The target is serine acetyltransferase from Enterococcus faecium.

Target sequence: MINDMEVTKLMALRNRYALNIVDNCTRKIAKILGCCIGKGAQIGNSVEFVHNSVGTVIHSDTILEDGVKVYQNVTCG

Starting nanobody, numbered sequentially rather than by an antibody scheme: QVQLQESGGGSVQAGGSLRLSCVASGSISSILSMDWYRQAPGKQRELVAGIDSFGPPVYGDFVKGRFTISRDNAKNTVYLQMDSLKPEDTAVYYCAALAVEYYYDYPDYWGHGTQVTVSS

Co-folded model of the target and the binder:
């Protein structure tokens, strides 16, 4: 399992369970890994967070459609 | 590339217990979570429980502490211990696996389902 995929896997779990506790926990772990994801951000099912998208901030009203790739140091708002 | 086989279903009186098992085979290293869903006639399929490598088990609201999901990684098996069963728990229970495969394909694998019937 590649360490570079942890944020990608966290967001897949967030979408799978669609529960507030999972949403909060997965976003908290992503933030610790360097990727800030706002509550309410809509993340597609095949979005890739390249190298855990370190330094990225995704605003709460952002929509990332299926298949989007998010690299490092991205700001979505 | 992942095969799931459920077992342990059957009939039981209200208040009774059942233990479901799901054995995964094939490309099991790609599995991110293993879950139990259920579907009663005329109703939508609903999450019963899920388990993954990141956090504690997840349960549907209706479970209320009555069911416990657990995992035996050595056997690639996930269990659902169902206690204090009620007639409304009657459903086909499905094992499901979410995988993250090469190029971030997220295939969803399903078992055949096992019938659980709870008599009043």
């Amino acid at each position: 399992m590649i360490n570079d995929m942890e944020v990608t896997k966290l967001m897949a779990l967030r979408n799978r369970y669609a529960l507030n506790i999972v949403d909060n926990c997965t976003r908290k772990i992503a933030k610790i890994l360097g990727c800030c994801i706002g509550k309410g951000a809509q993340i597609g099912n095949s979005v890739e967070f390249v190298h855990n998208s370190v330094g990225t901030v995704i605003h709460s009203d952002t929509i990332l459609e299926d298949g989007v790739k998010v690299y490092q140091n991205v700001t979505c708002g | 590339q992942v095969q799931l086989q459920e077992s342990g279903g059957g009939s039981v009186q209200a208040g009774g217990s059942l233990r479901l098992s799901c054995v995964a085979s094939g490309s099991i290293s790609s599995i991110l979570s293993m879950d139990w869903y259920r579907q009663a006639p005329g109703k939508q399929r609903e999450l019963v429980a899920g388990i993954d490598s990141f956090g504690p088990p997840v349960y549907g609201d209706f479970v209320k502490g009555r069911f416990t999901i657990s995992r035996d990684n050595a056997k690639n098996t996930v269990y659902l211990q169902m206690d204090s069963l009620k007639p409304e728990d009657t459903a086909v229970y499905y094992c499901a696996a979410l995988a993250v495969e090469y190029y971030y394909d997220y295939p969803d694998y399903w078992g055949h389902g096992t019938q659980v019937t709870v008599s009043s």

Every structure and effect described here comes from computer prediction, not measurement.

## Step 1

Is the predicted effect of the binder mutations D52→F, P56→F and D108→S on affinity positive, negative, or null? Strongly positive. The starting design has no reliable pose. Now, in CDR2, F52 packs against target L13, Y17 and V22, and F56 against target I21 and C25, while S108 in CDR3 grazes target R16. Aromatic rings plausibly suit this largely hydrophobic helical surface, though the three mutations share the credit. This design becomes the reference.

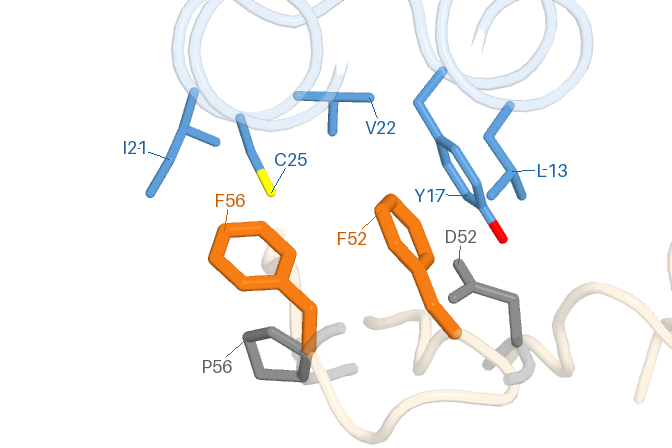
D52→F and P56→F beside target L13, Y17, I21, V22 and C25, with old side chains gray, new ones orange and target residues blue. The close-ups each come from a single predicted structure, whose polar contacts are dashed; a bond that most other predictions lack is treated as absent in the text.

## Step 2

How would binding shift if the reference took on S33→A and L98→F? It would probably strengthen. In CDR3, L98 touches only target R16, whereas F98 also reaches target A12 and L13. In CDR1, A33 still packs on target Y17 but gives up serine's hydrogen bond to it, and binder Y104 loses hydrogen bonds to target S46 and E48. Broader packing may outweigh these losses. Both mutations are kept.

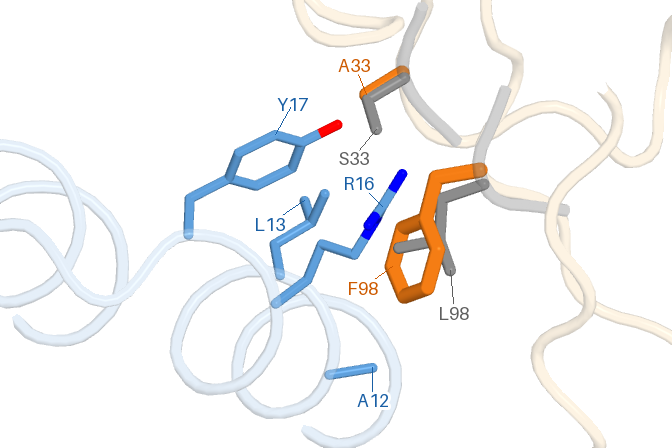
L98→F and S33→A with target A12, L13, R16 and Y17.

## Step 3

Is it true that F54→L and F56→I would leave binding unaffected? No, predicted binding drops sharply. F54 in CDR2 spans target M5, L10, L13 and I29, but leucine reaches only M5. I56 loses the ring's hold on target I21 and C25. Both replacements are hydrophobic, so size and shape seem to matter too. The reference stays.

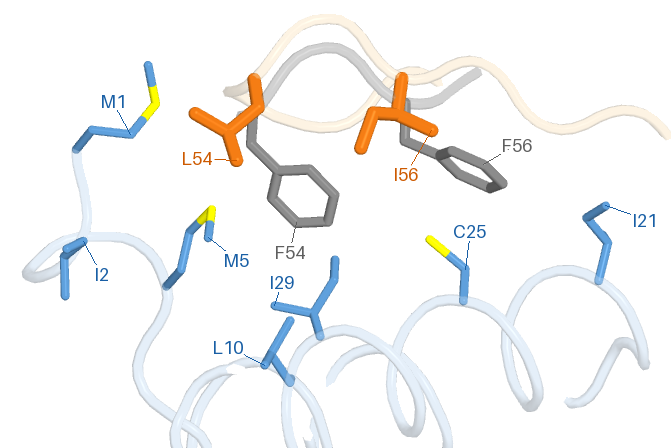
F54→L and F56→I near target M5, L10, I21, C25 and I29.

## Step 4

Do F56→S and Y106→T raise predicted affinity, lower it, or neither? They lower it greatly. S56 makes no lasting contact, and T106 in CDR3 trades packing on target A12 for a glancing touch of target N45. Target L13 gains binder L32 but loses binder F52. These small polar groups probably cannot fill the space of two rings, and neither is kept.

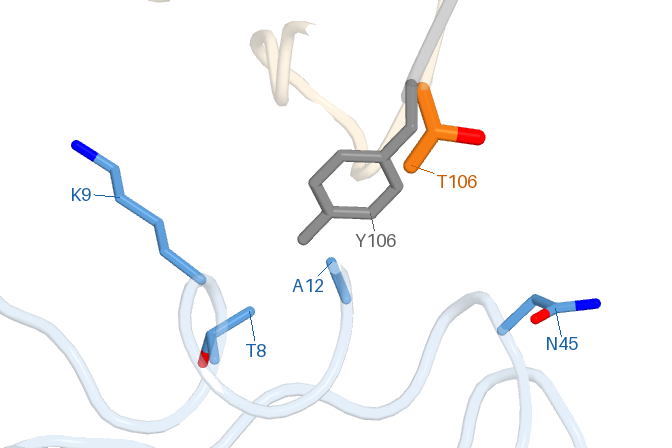
Y106→T near target T8, K9, A12 and N45.

## Step 5

What would happen to binding with D35→N and Y106→F? It would likely weaken greatly, leaving no dependable pose. In the reference, Y106 rests on target A12, while D35 in CDR1 forms a salt bridge with target R16 and both packs against and hydrogen-bonds to target Y17. Asparagine keeps the shape but lacks the charge, a possible cause, though the tyrosine's hydroxyl disappears too. The reference stands.

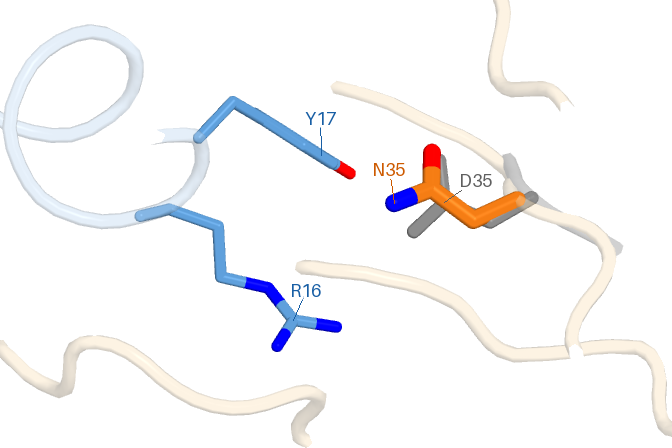
D35→N laid onto the reference pose, with target R16 and Y17.

## Step 6

Would binding be unaffected by F52→P and F98→D? No, it is predicted to fall steeply, and the pose becomes uncertain. The two rings cover target A12, L13, R16, Y17 and V22 between them. Proline is compact and constrains the backbone, while aspartate, although it might pair with R16, presumably suits the nonpolar neighbors poorly. Both are dropped.

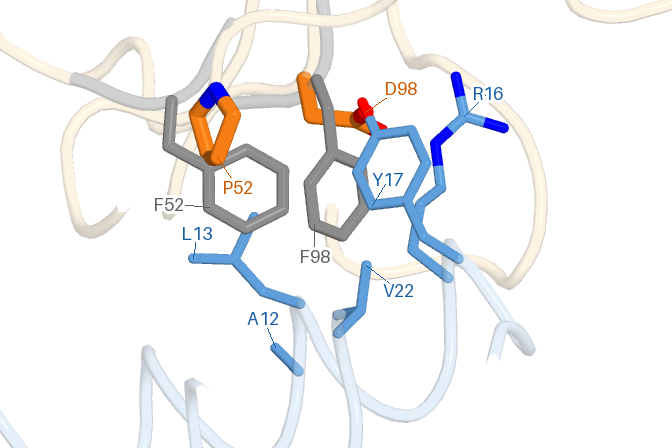
F98→D and F52→P laid onto the reference pose, with target A12, L13, R16, Y17 and V22.

## Step 7

Is the computed effect of L32→V and F98→Y positive, negative, or null? Strongly negative, with no trustworthy pose. L32 in CDR1 leans on target K9, and valine has less reach. Tyrosine adds a hydroxyl that may be hard to accommodate where F98 meets target A12, L13 and R16. Either could be responsible, and the reference is unchanged.

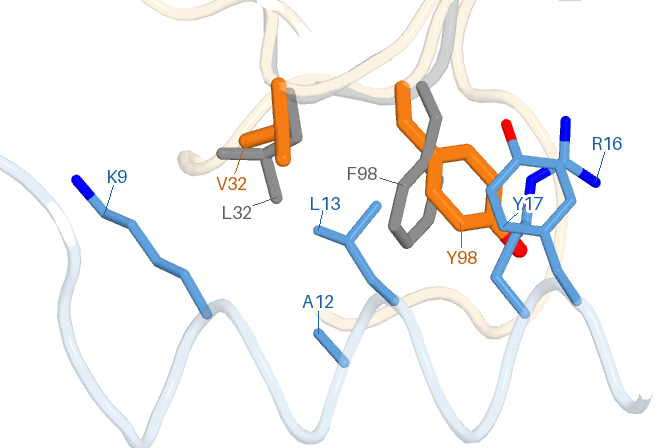
F98→Y and L32→V laid onto the reference pose, with target K9, A12, L13, R16 and Y17.

## Step 8

How would binding respond to P57→I and Y106→F? It would probably strengthen. F106 keeps the tyrosine's contact with target A12 and adds target K9, whose long hydrocarbon stem can support a ring. Binder F56 gains target V22, and binder Y104 gains a hydrogen bond to target E6. Neither residue at 57 holds a steady contact, so any contribution there is presumably indirect. Both mutations join the reference. Since Y106→F is tolerated here, D35→N becomes the likelier cause of the loss in step 5.

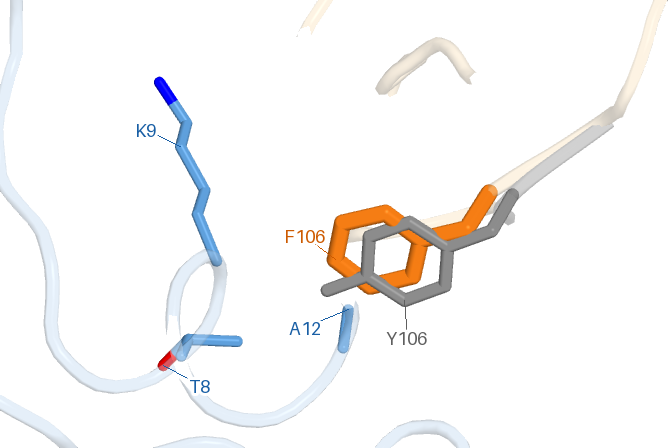
Y106→F beside target T8, K9 and A12.

## Step 9

Is it true that D35→S and S108→D would make no difference? No, predicted binding drops heavily and no clear pose remains. In the reference, target R16 receives both the D35 salt bridge and a hydrogen bond from S108. Moving the negative charge from 35 to 108 does not compensate, which suggests that its placement matters. The reference holds.

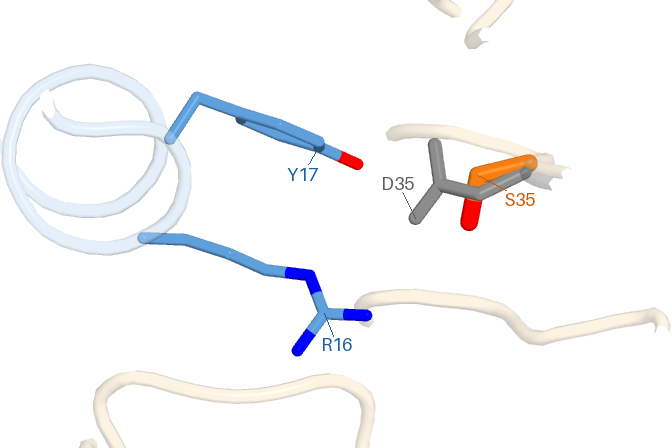
D35→S laid onto the reference pose, with target R16 and Y17.

## Step 10

Do I31→V, L32→G and F52→W help predicted affinity, hurt it, or neither? They hurt it badly, and the pose is unreliable. I31 has no stable contact to lose, but glycine removes the side chain that meets target K9. Tryptophan may be too bulky for the site among target L13, Y17 and V22. None is kept.

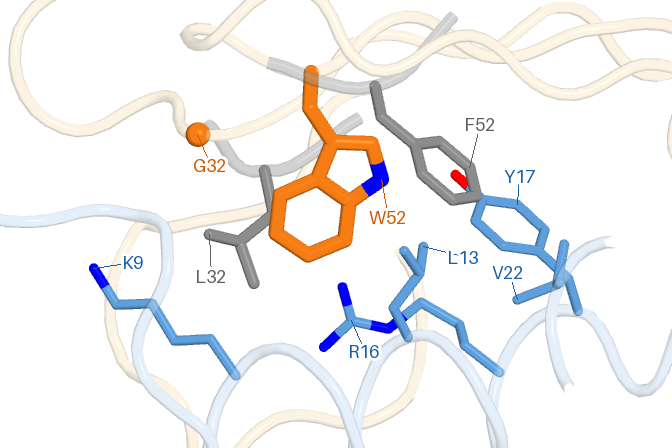
F52→W and L32→G with target K9, L13, Y17 and V22.

## Step 11

Where would binding go with I31→S, D35→I and V100→A? It would likely weaken a great deal, without a settled pose. Position 31 has no lasting hold on the target, but isoleucine at 35 can offer neither a charge to target R16 nor a hydrogen bond to target Y17. Alanine also shortens the CDR3 side chain that packs on target K9. The reference remains.

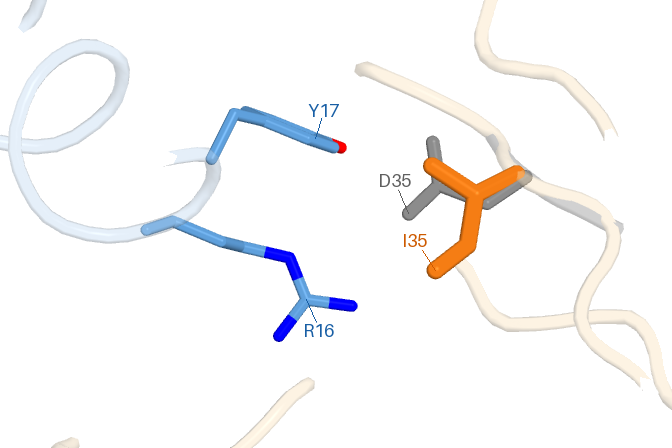
D35→I laid onto the reference pose, with target R16 and Y17.

## Step 12

Would D35→A, Y104→Q and F106→N leave binding as it is? No, the prediction is a large drop, with no credible pose. Besides removing the salt bridge, this step replaces two CDR3 rings. Y104 hydrogen-bonds to target E6 and packs on target T8 and E48, while F106 covers target K9 and A12. Amides probably cannot match that packing. All three are discarded.

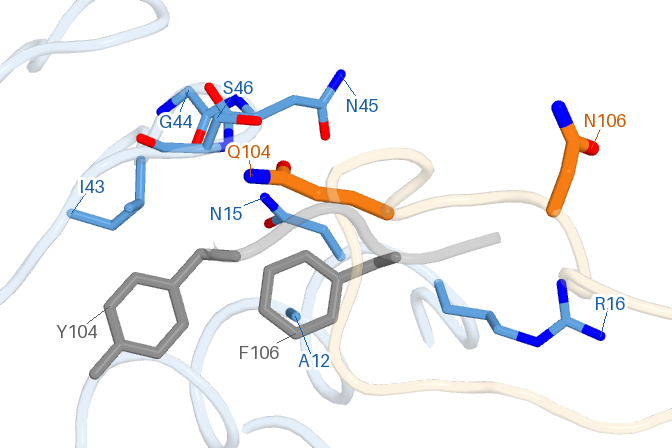
Y104→Q and F106→N laid onto the reference pose, near target A12, R16, N45 and S46.

## Step 13

Is the modelled effect of A33→V, D35→Q and F54→M positive, negative, or null? Strongly negative, and the pose is again doubtful. Valine may crowd target Y17, where A33 sits, and glutamine has no charge for target R16. Flexible methionine replaces a ring that now touches target M5, L10, L13, C25 and I29. The reference keeps its place.

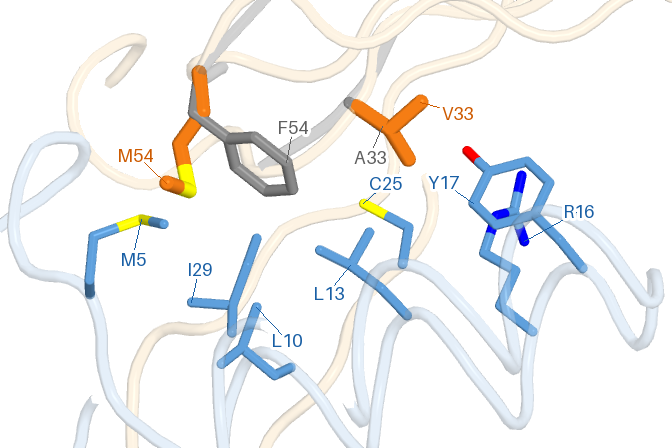
F54→M and A33→V laid onto the reference pose, with target M5, L10, L13, Y17, C25 and I29.

## Step 14

How would binding shift with L32→Y, F52→Y and F106→W? It would likely weaken sharply, with no convincing pose. All three side chains grow: those at 32 and 106 next to target K9, and that at 52 among target L13, Y17 and V22. Crowding or a buried hydroxyl could be the cause, but without a pose this is conjecture. None carries forward.

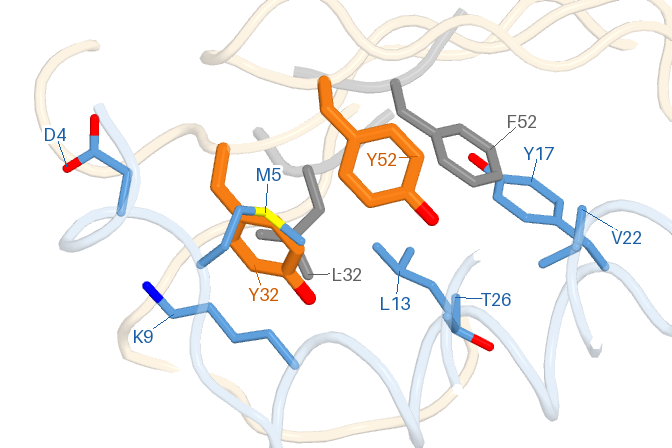
F52→Y and L32→Y near target K9, L13, Y17 and V22.

## Step 15

Is binding indifferent to D35→S and P107→K? No, it is expected to fall steeply, with no secure pose. P107 makes no steady contact, though replacing it could loosen CDR3. Serine again removes the charge facing target R16, the feature lost in every variant at 35. The reference is retained.

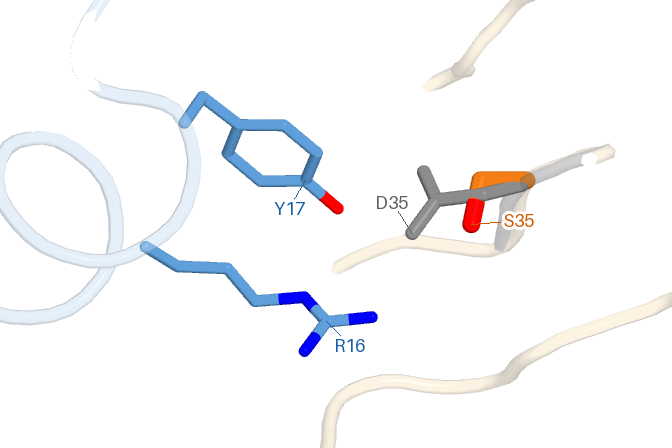
D35→S laid onto the reference pose, with target R16 and Y17.

## Step 16

Do S30→G, L32→D and Y104→L push predicted affinity up, down, or nowhere? Far down, and no firm pose emerges. S30 has no regular target partner. Aspartate at 32 might attract target K9 but sacrifices leucine's packing, and L104 cannot hydrogen-bond to target E6 as tyrosine does. These mutations are set aside.

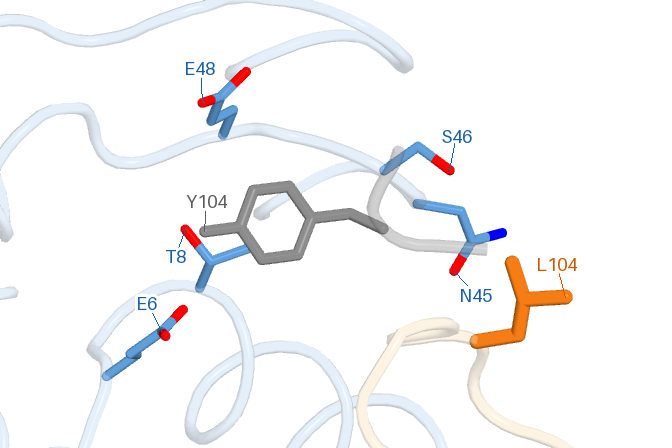
Y104→L laid onto the reference pose, with target E6, T8 and E48.

## What the target asks of a binder

The best design is that of step 8, which combines S33→A, D52→F, P56→F, P57→I, L98→F, Y106→F and D108→S. It has a confidently modelled interface and is predicted to bind far better than the start.

Final sequence: QVQLQESGGGSVQAGGSLRLSCVASGSISSILAMDWYRQAPGKQRELVAGIFSFGFIVYGDFVKGRFTISRDNAKNTVYLQMDSLKPEDTAVYYCAAFAVEYYYDFPSYWGHGTQVTVSS

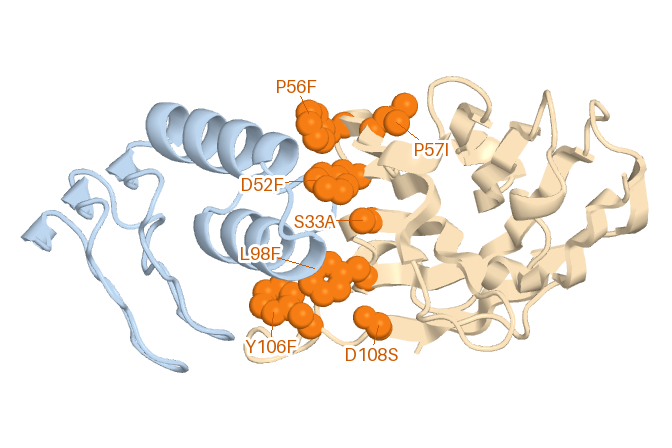
The final complex, target pale blue and binder pale orange, with side chains that differ from the start as orange spheres.

The predictions favor phenylalanines at binder positions 52, 54 and 56, covering the hydrophobic surface around target L13, V22 and C25, and at 98 and 106, around target A12. They favor aspartate at 35 to engage target R16 and Y17, with S108 also bonding to R16, and small A33 and framework L47 against Y17. Binder L32 and V100 supply nonpolar packing on target K9, and Y104 offers both a ring and a hydrogen bond to target E6.

They disfavor removing the charge at 35, shortening or enlarging L32, and exchanging the phenylalanines for either smaller residues or larger aromatics. Because every step changes several residues, these preferences are inferences from combinations, most consistently supported at position 35.